The target is a DUF1573 domain-containing protein from Duncaniella: STGLSELASDTLSETLPKVISNTNNIVDVDENIINLEKVQVGSSLHRDVLFSNIGNDTVFINKVVASCNCMELVFMEEYLKPNSDIKAILNYKADTIPESIEGTIHIFYKDFESPSVIQIKGLKIN

The starting design is a 66-residue minibinder: NEEEEENVEIDEDEFREFLRDFREDLREEKEEYGLEDDDEDGRRLRRRLFDRRWRRLKRRARERNQ

A model of the two together, with the target as the first chain:
């Protein structure tokens, strides 16, 4: 295992570090704008979302704040190890009003200044 | 990507039961095998348990909606 280039990858983080050294340890979200497209009124729609820790420190999820009670983001783990990813489930609970969906979810991490932000779009239909 | 349904309609009560069952299964297996949350074996176990239950729930929901 010492023959693997993982040590070089740790010390050669400078290919990433110009971005990382200018920012706090940042969790990457594979989709920061999620278009649910058409959602039937009164239904609960679920979608996988992938979070990746591209930093060098373990990141702990502090809290998740959604712009309304109609949506939540559920994580399978409370933390992300460096260079690892975890899956979360977006649960959107549509009311009975057929109108456009506009929302945001903020994910706050312990001891980090910047949250991850996901925008939610779509259209409720009947 | 287009042929895989990214969105799945799942009954809210079923989703809550899934979360509760997953967390309980994980707690029980960690106690039985003595696995720690922060090691690689523990993470692999959690991902496997989550994926198994989640895939089953999604399949059941899709069959119900068809």
């Amino acid at each position: 295992s010492t023959g693997l280039s993982e040590l070089a990858s740790d010390t050669l983080s400078e290919t990433l570090p110009k971005v990382i050294s200018n920012t706090n340890n940042i969790v990457d979200v594979d989709e920061n704008i999620i278009n649910l497209e058409k959602v039937q009124v009164g239904s609960s729609l679920h979608r996988d979302v992938l979070f990746s820790n591209i930093g060098n420190d373990t990141v702990f999820i502090n809290k998740v704040v959604a712009s309304c009670n109609c949506m939540e983001l559920v994580f399978m783990e409370e933390y992300l190890k460096p260079n690892s990813d975890i899956k979360a489930i977006l649960n959107y609970k549509a009311d009975t009003i057929p109108e456009s969906i506009e929302g945001t979810i903020h994910i706050f991490y312990k001891d980090f200044e910047s949250p991850s932000v996901i925008q939610i779009k779509g259209l409720k239909i009947n | 990507n287009e042929e895989e349904e990214e969105n799945v309609e799942i009954d809210e009560d079923e989703f809550r039961e899934f979360l509760r069952d997953f967390r309980e299964d994980l707690r029980e297996e960690k106690e039985e095998y003595g696995l720690e949350d922060d090691d690689e074996d523990g993470r692999r176990l959690r991902r496997r348990l989550f994926d198994r239950r989640w895939r089953r729930l999604k399949r059941r929901a899709r069959e119900r909606n068809q």

The site lies mainly on target strands bearing His46, Val74, Ile89 and Asn91, with charged residues such as Asp48, Glu72 and Lys87 and loop residues such as Met76 and Lys81. The binder meets it with an N-terminal loop and two helices. All structures and binding effects here are computed, and none is measured. Each round modifies the template, the best design so far.

## Round 1: Phe15Ala

Phe15Ala is predicted to diminish binding sharply. In the template, this first-helix ring packs against target His46, Ile89 and Asn91; with alanine, no reliable complex emerges. A methyl group probably leaves too much of that surface uncovered.

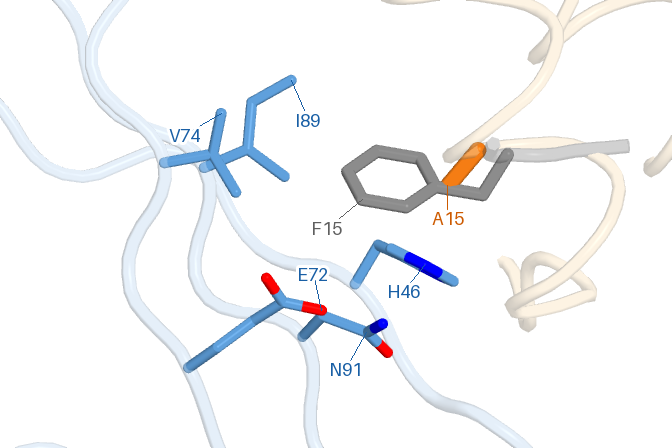
Phe15Ala overlaid on the template pose near target His46, Ile89 and Asn91, with the old side chain gray, the new orange and target residues blue. Dashes in these pictures mark polar contacts in a single prediction; some don't hold up in repeat predictions, and the text doesn't count them.

## Round 2: Phe15Tyr + Leu19Ile

Phe15Tyr + Leu19Ile is predicted to bind far worse, and its placement is uncertain. Tyrosine adds a hydroxyl to the packed ring, while isoleucine moves a branch toward the backbone where binder Leu19 touched target Val74. Either could spoil the fit.

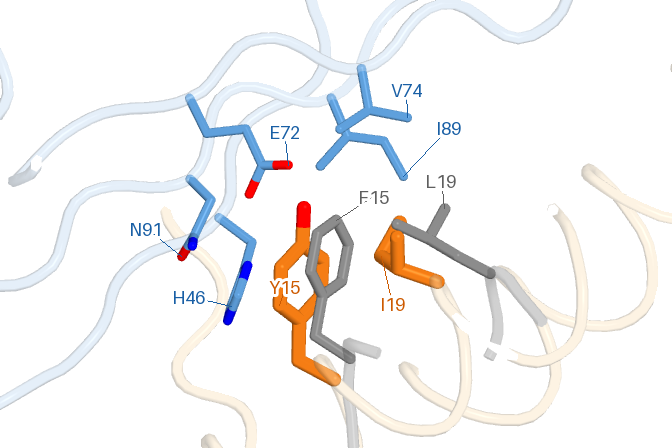
Phe15Tyr + Leu19Ile near target His46, Val74, Ile89 and Asn91.

## Round 3: Glu5Asn

Glu5Asn outperforms the template in silico and is carried forward. The loop glutamate had no stable contact, and asparagine only grazes target Asp30, Glu31, Arg47 and Asp48. Removing a negative charge near three acids may ease repulsion. Binder Glu6 also moves away from target Glu31, though it loses its salt bridge to target Arg47.

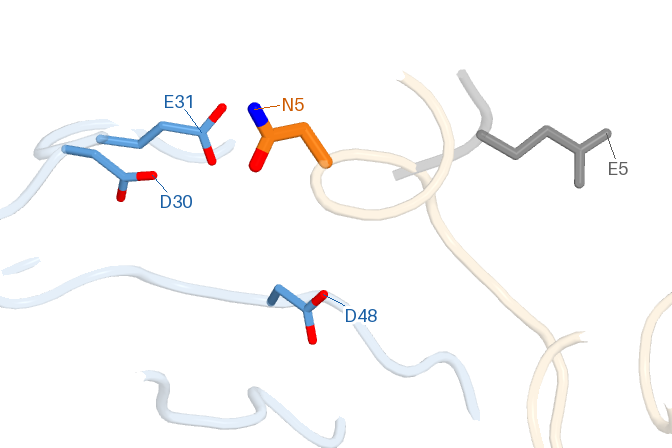
Glu5Asn near target Asp30, Glu31 and Asp48, with the old binder overlaid on the new pose.

## Round 4: Val8Arg

Val8Arg is predicted to be strongly deleterious. Binder Val8 pairs its backbone with that of target His46, as neighboring strands do, whereas the variant has no dependable pose. A long, charged side chain may suit this pairing less than a compact hydrophobic one.

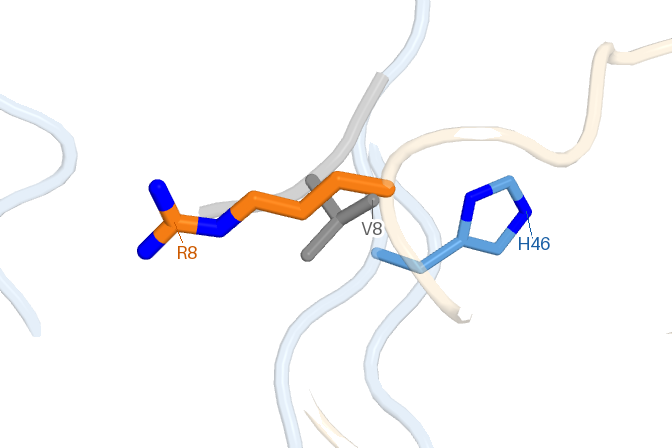
Val8Arg beside target His46.

## Round 5: Phe50Tyr

With Phe50Tyr, binding is predicted to diminish greatly. The second-helix phenylalanine rests on target Met76, Lys87 and Ile89, but the tyrosine variant cannot be placed reliably. The only addition is a hydroxyl, which may be crowded or buried without a hydrogen-bond partner.

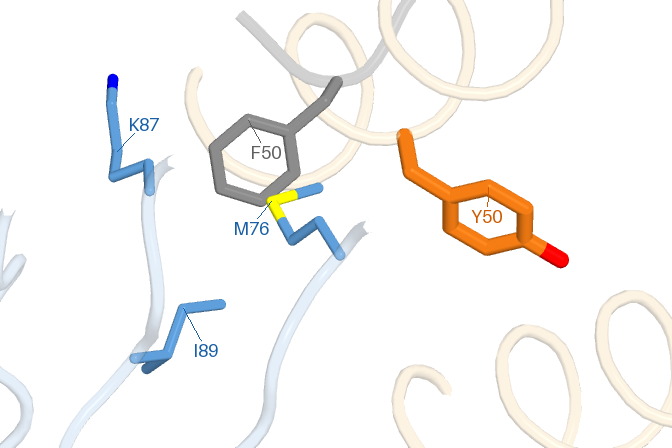
Phe50Tyr near target Met76, Lys87 and Ile89.

## Round 6: Phe15Thr + Arg43Thr

Phe15Thr + Arg43Thr underperforms badly in silico, yielding no convincing complex. Binder Arg43 only skimmed the target around Tyr79 and Lys81, whereas Phe15 covered target His46, Val74, Ile89 and Asn91. Round 1 makes the missing ring the likelier cause, though the two effects are not separated.

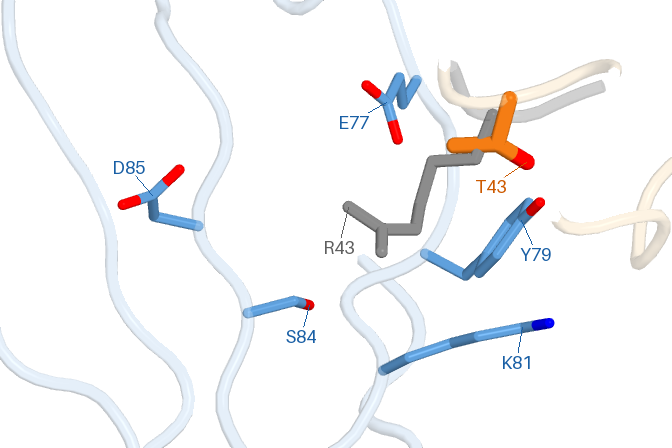
Arg43Thr overlaid on the template pose near target Glu77, Tyr79 and Lys81.

## Round 7: Glu40Asp + Asp51Leu

Glu40Asp + Asp51Leu is predicted to boost binding and becomes the template. On the second helix, the shorter acid at position 40 keeps the salt bridge to target Lys81. Leu51 trades a salt bridge with target Lys87 for packing against it, plausibly because lysine's long carbon chain offers a nonpolar surface. Binder Arg47 also gains contact with target Met76. The credit belongs to the pair.

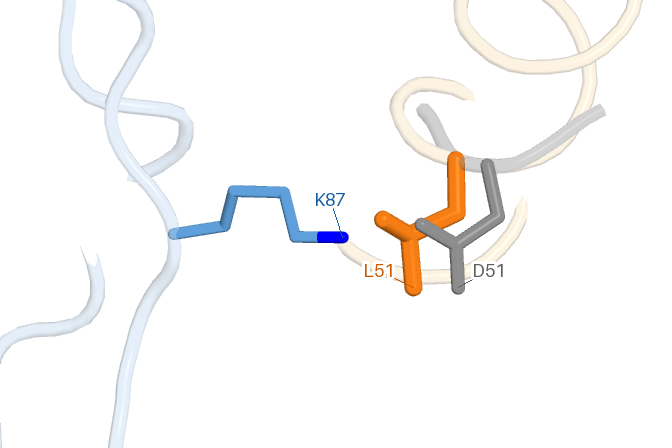
Asp51Leu beside target Lys87.

## Round 8: Asp39Asn

Asp39Asn is predicted to bind much worse. Neither residue holds a steady contact from this binder loop, so direct interactions do not explain the result. Elsewhere, binder Phe15 loses target Val74 and binder Arg46 loses its packing on target Glu77, suggesting an indirect shift.

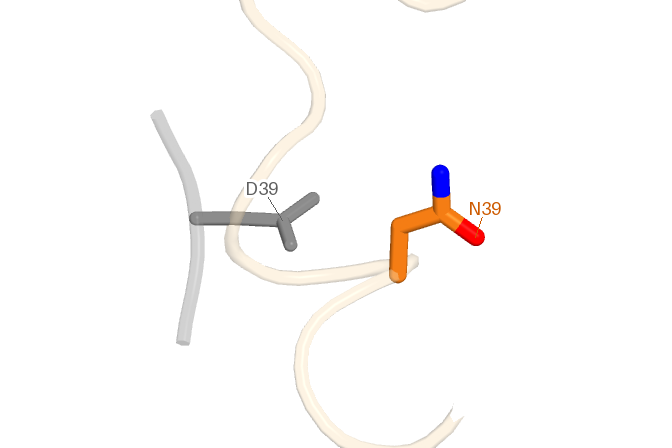
Asp39Asn, with the old binder overlaid on the new pose and no target residue close enough to draw.

## Round 9: Val8Ile + Glu9Val

Val8Ile + Glu9Val is predicted to be beneficial, and both substitutions are kept. Ile8 preserves the backbone pairing with target His46 and adds packing against it. Glu9 rested on target Ser43, while Val9 only brushes target Ser43, Ser44 and Leu45. Both new side chains branch near the backbone, which may favor the extended shape that pairing requires.

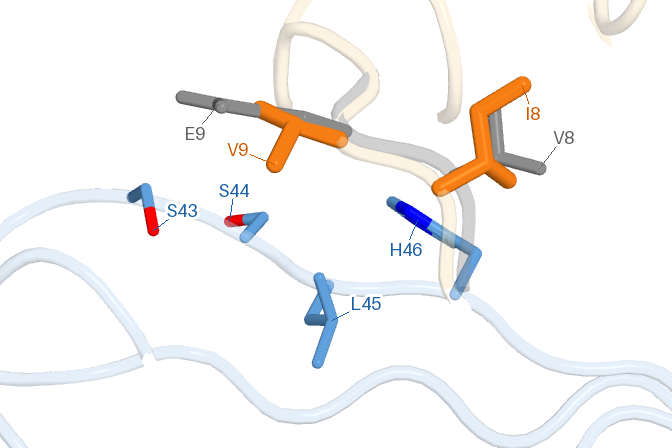
Val8Ile + Glu9Val along target Ser43, Ser44, Leu45 and His46.

## Round 10: Glu31Arg + Trp54Arg

For Glu31Arg + Trp54Arg, the prediction is far worse binding, with no settled pose. Binder Glu31, on the first helix, had no lasting target contact. Trp54, on the second, packed against target His46 and Ile89 and hydrogen-bonded to target Asp48. Arginine could pair with that acid but lacks the broad ring, making position 54 the stronger suspect.

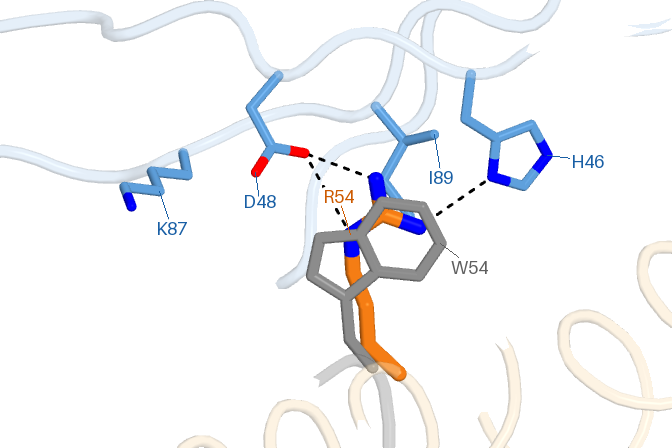
Trp54Arg near target His46, Asp48, Lys87 and Ile89.

## Round 11: Glu6Trp + Arg43Asp

Glu6Trp + Arg43Asp underperforms by a wide margin in silico. Tryptophan, like the glutamate before it, hardly reaches target His46 and Arg47. Arg43 packed against target Glu77, Tyr79 and Lys81; aspartate instead forms a hydrogen bond to Tyr79 and a salt bridge to Lys81, but sits near the negative Glu77. Lost packing and repulsion may outweigh the new bonds, or tryptophan may be responsible.

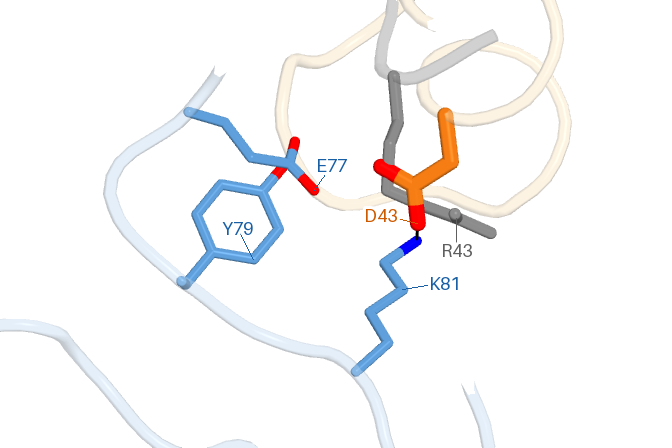
Arg43Asp near target Glu77, Tyr79 and Lys81.

## Round 12: Ile8Val + Glu14Asp

Ile8Val + Glu14Asp is predicted to be neutral, so the template stands. Valine gives up packing on target His46 but retains the backbone pairing, and neither acid at binder position 14 steadily engages the target. Isoleucine's extra carbon therefore looks dispensable, which cautions against crediting it for round 9.

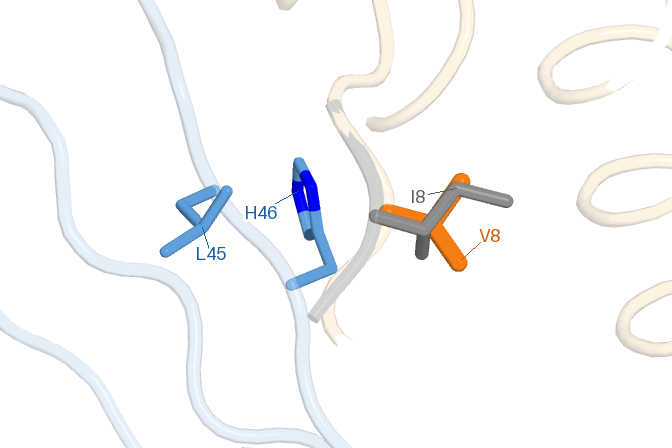
Ile8Val beside target Leu45 and His46.

## Round 13: Glu4Pro + Leu26Phe

Glu4Pro + Leu26Phe is predicted to bind better and supplies the next template. Binder Glu4 faintly touched target Asp48 and Lys87; neither Pro4 nor either residue at first-helix position 26 makes a steady contact. Binder Asn5, however, now packs against target Arg47 and hydrogen-bonds to the backbone of target Asp48. Those contacts also appeared in the neutral round 12, so they are an incomplete explanation. Proline may stiffen the loop, or phenylalanine may improve the binder's own packing.

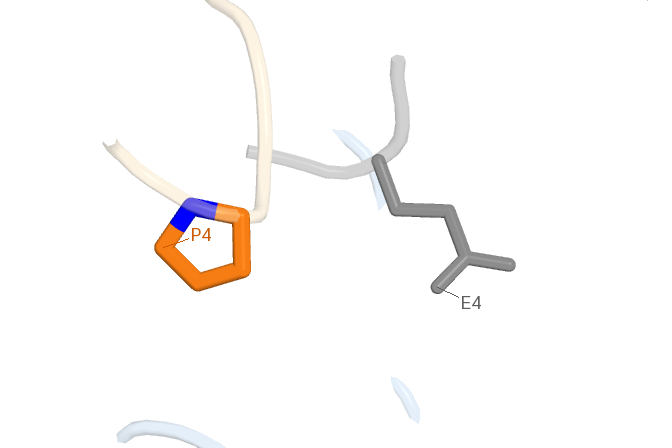
Glu4Pro, with the old binder overlaid on the new pose and no target residue near enough to show.

## Round 14: Leu51Trp

Leu51Trp is predicted to diminish binding. Leucine lies against target Met76 and Lys87, while tryptophan touches Lys87 and Ile89. Binder Phe18 loses target Ile89, and binder Asp37 loses its backbone hydrogen bond to target Tyr79. The larger ring seems to displace existing contacts.

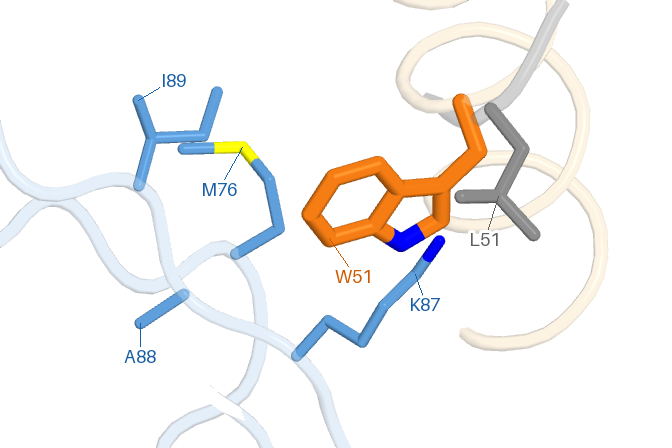
Leu51Trp among target Met76, Lys87, Ala88 and Ile89.

## Round 15: Asn5His + Arg46Ser

Asn5His + Arg46Ser underperforms in silico. Histidine exchanges asparagine's contacts with target Arg47 and Asp48 for packing and hydrogen bonding with target Glu31, plus a backbone hydrogen bond to target Arg47. On the second helix, Arg46 bonded to the backbone of target Met76 and packed against target Glu77; serine scarcely reaches Met76. Either change could account for the decline.

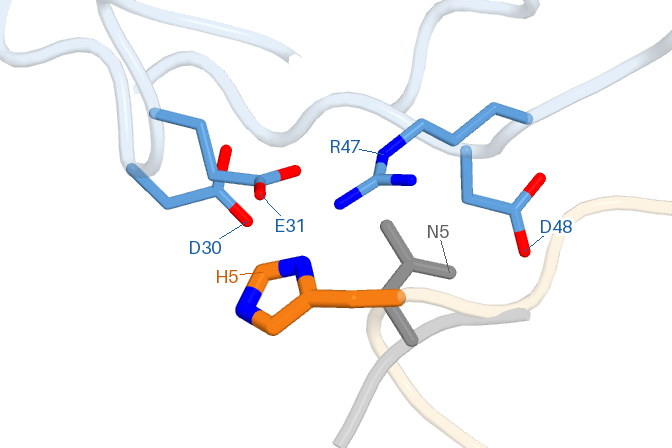
Asn5His near target Asp30, Glu31, Arg47 and Asp48.

## Round 16: Val9Thr + Phe15Gln

Val9Thr + Phe15Gln is predicted to be highly deleterious, leaving the pose unresolved. Binder Val9 made only glancing contacts around target Ser44. Flexible, polar glutamine is probably a poor replacement for the ring on target His46, Val74, Ile89 and Asn91, in line with the earlier position 15 variants.

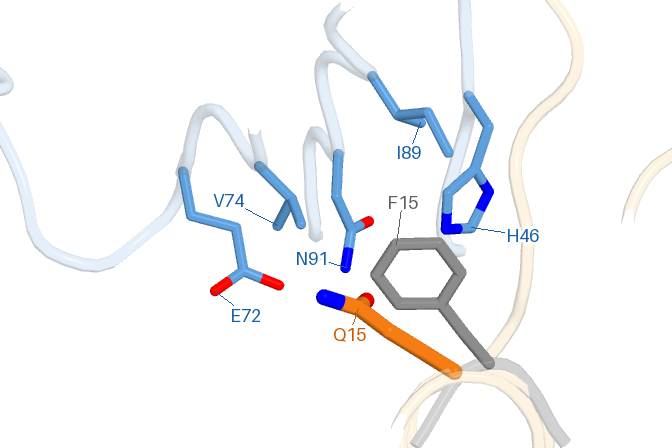
Phe15Gln overlaid on the template pose near target His46, Val74, Ile89 and Asn91.

## Round 17: Ile8Thr + Arg46Tyr

Ile8Thr + Arg46Tyr is predicted to bind far worse. Threonine keeps the backbone pairing with target His46, and tyrosine keeps arginine's contacts with target Met76 and Glu77 while adding packing on Met76. These local contacts do not explain the drop, although binder Asn5, Asn7 and Phe18 each lose packing elsewhere.

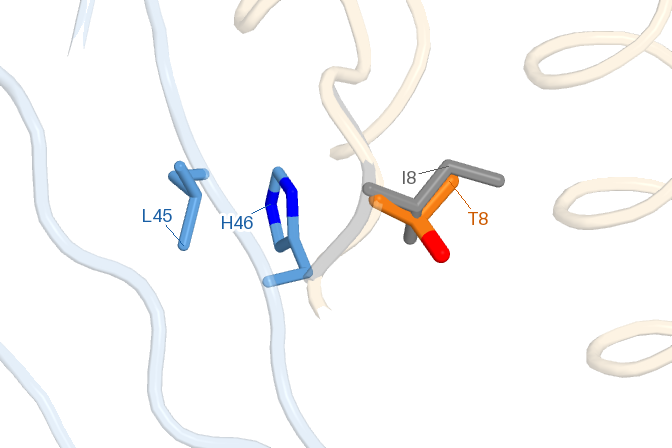
Ile8Thr beside target Leu45 and His46.

## Round 18: Ile10Val

Ile10Val performs about the same in silico and is not adopted. Both loop residues pair with the backbone of target Ser44 and pack against target His46, so the smaller branched side chain appears sufficient.

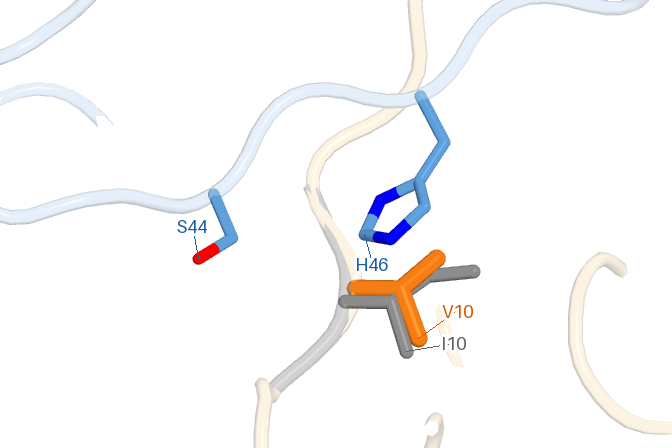
Ile10Val beside target Ser44 and His46.

## Round 19: Ile10Ala + Lys58Arg

Ile10Ala + Lys58Arg is predicted to diminish binding severely, and no trustworthy pose results. Alanine may be too small to cover target His46 as isoleucine and valine do. Arginine retains the charge of binder Lys58, which formed a salt bridge with target Asp48 near target Lys87, but its bulkier tip could also contribute.

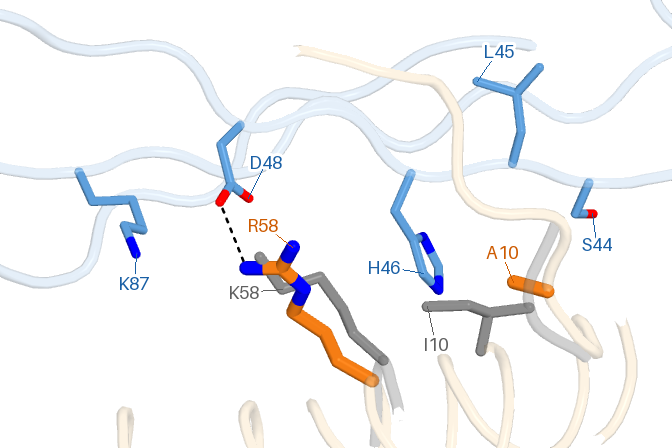
Ile10Ala + Lys58Arg near target Ser44, His46, Asp48 and Lys87.

## What the predictions favor

The best design overall comes from round 13 and carries Glu4Pro + Glu5Asn + Val8Ile + Glu9Val + Leu26Phe + Glu40Asp + Asp51Leu. It is predicted to bind far better than the start, with a confidently modelled interface.

Its sequence is: NEEPNENIVIDEDEFREFLRDFREDFREEKEEYGLEDDDDDGRRLRRRLFLRRWRRLKRRARERNQ

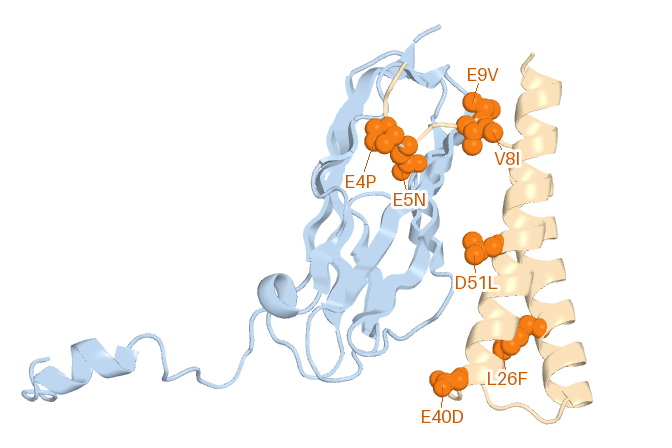
The final complex, with the target pale blue, the binder pale orange and side chains that differ from the start as orange spheres.

The predictions favor an aromatic center: binder Phe15, Phe50 and Trp54 covering target His46, Val74, Met76 and Ile89. Beside it, they favor isoleucine or valine at binder positions 8 and 10, paired with the backbone of target His46 and Ser44, and a medium-sized hydrophobic residue, Leu51, against target Met76 and Lys87. At the rim, neutral Asn5 suits the acidic surroundings of target Asp48, and the best design retains binder Arg43, Arg46 and Lys58, though none is tested alone.

The changes to avoid, on these predictions, are shrinking or adding polarity to the central rings, placing arginine at binder position 8, enlarging Leu51 to tryptophan, and replacing binder Asp39 with asparagine, even though it makes no steady contact with the target.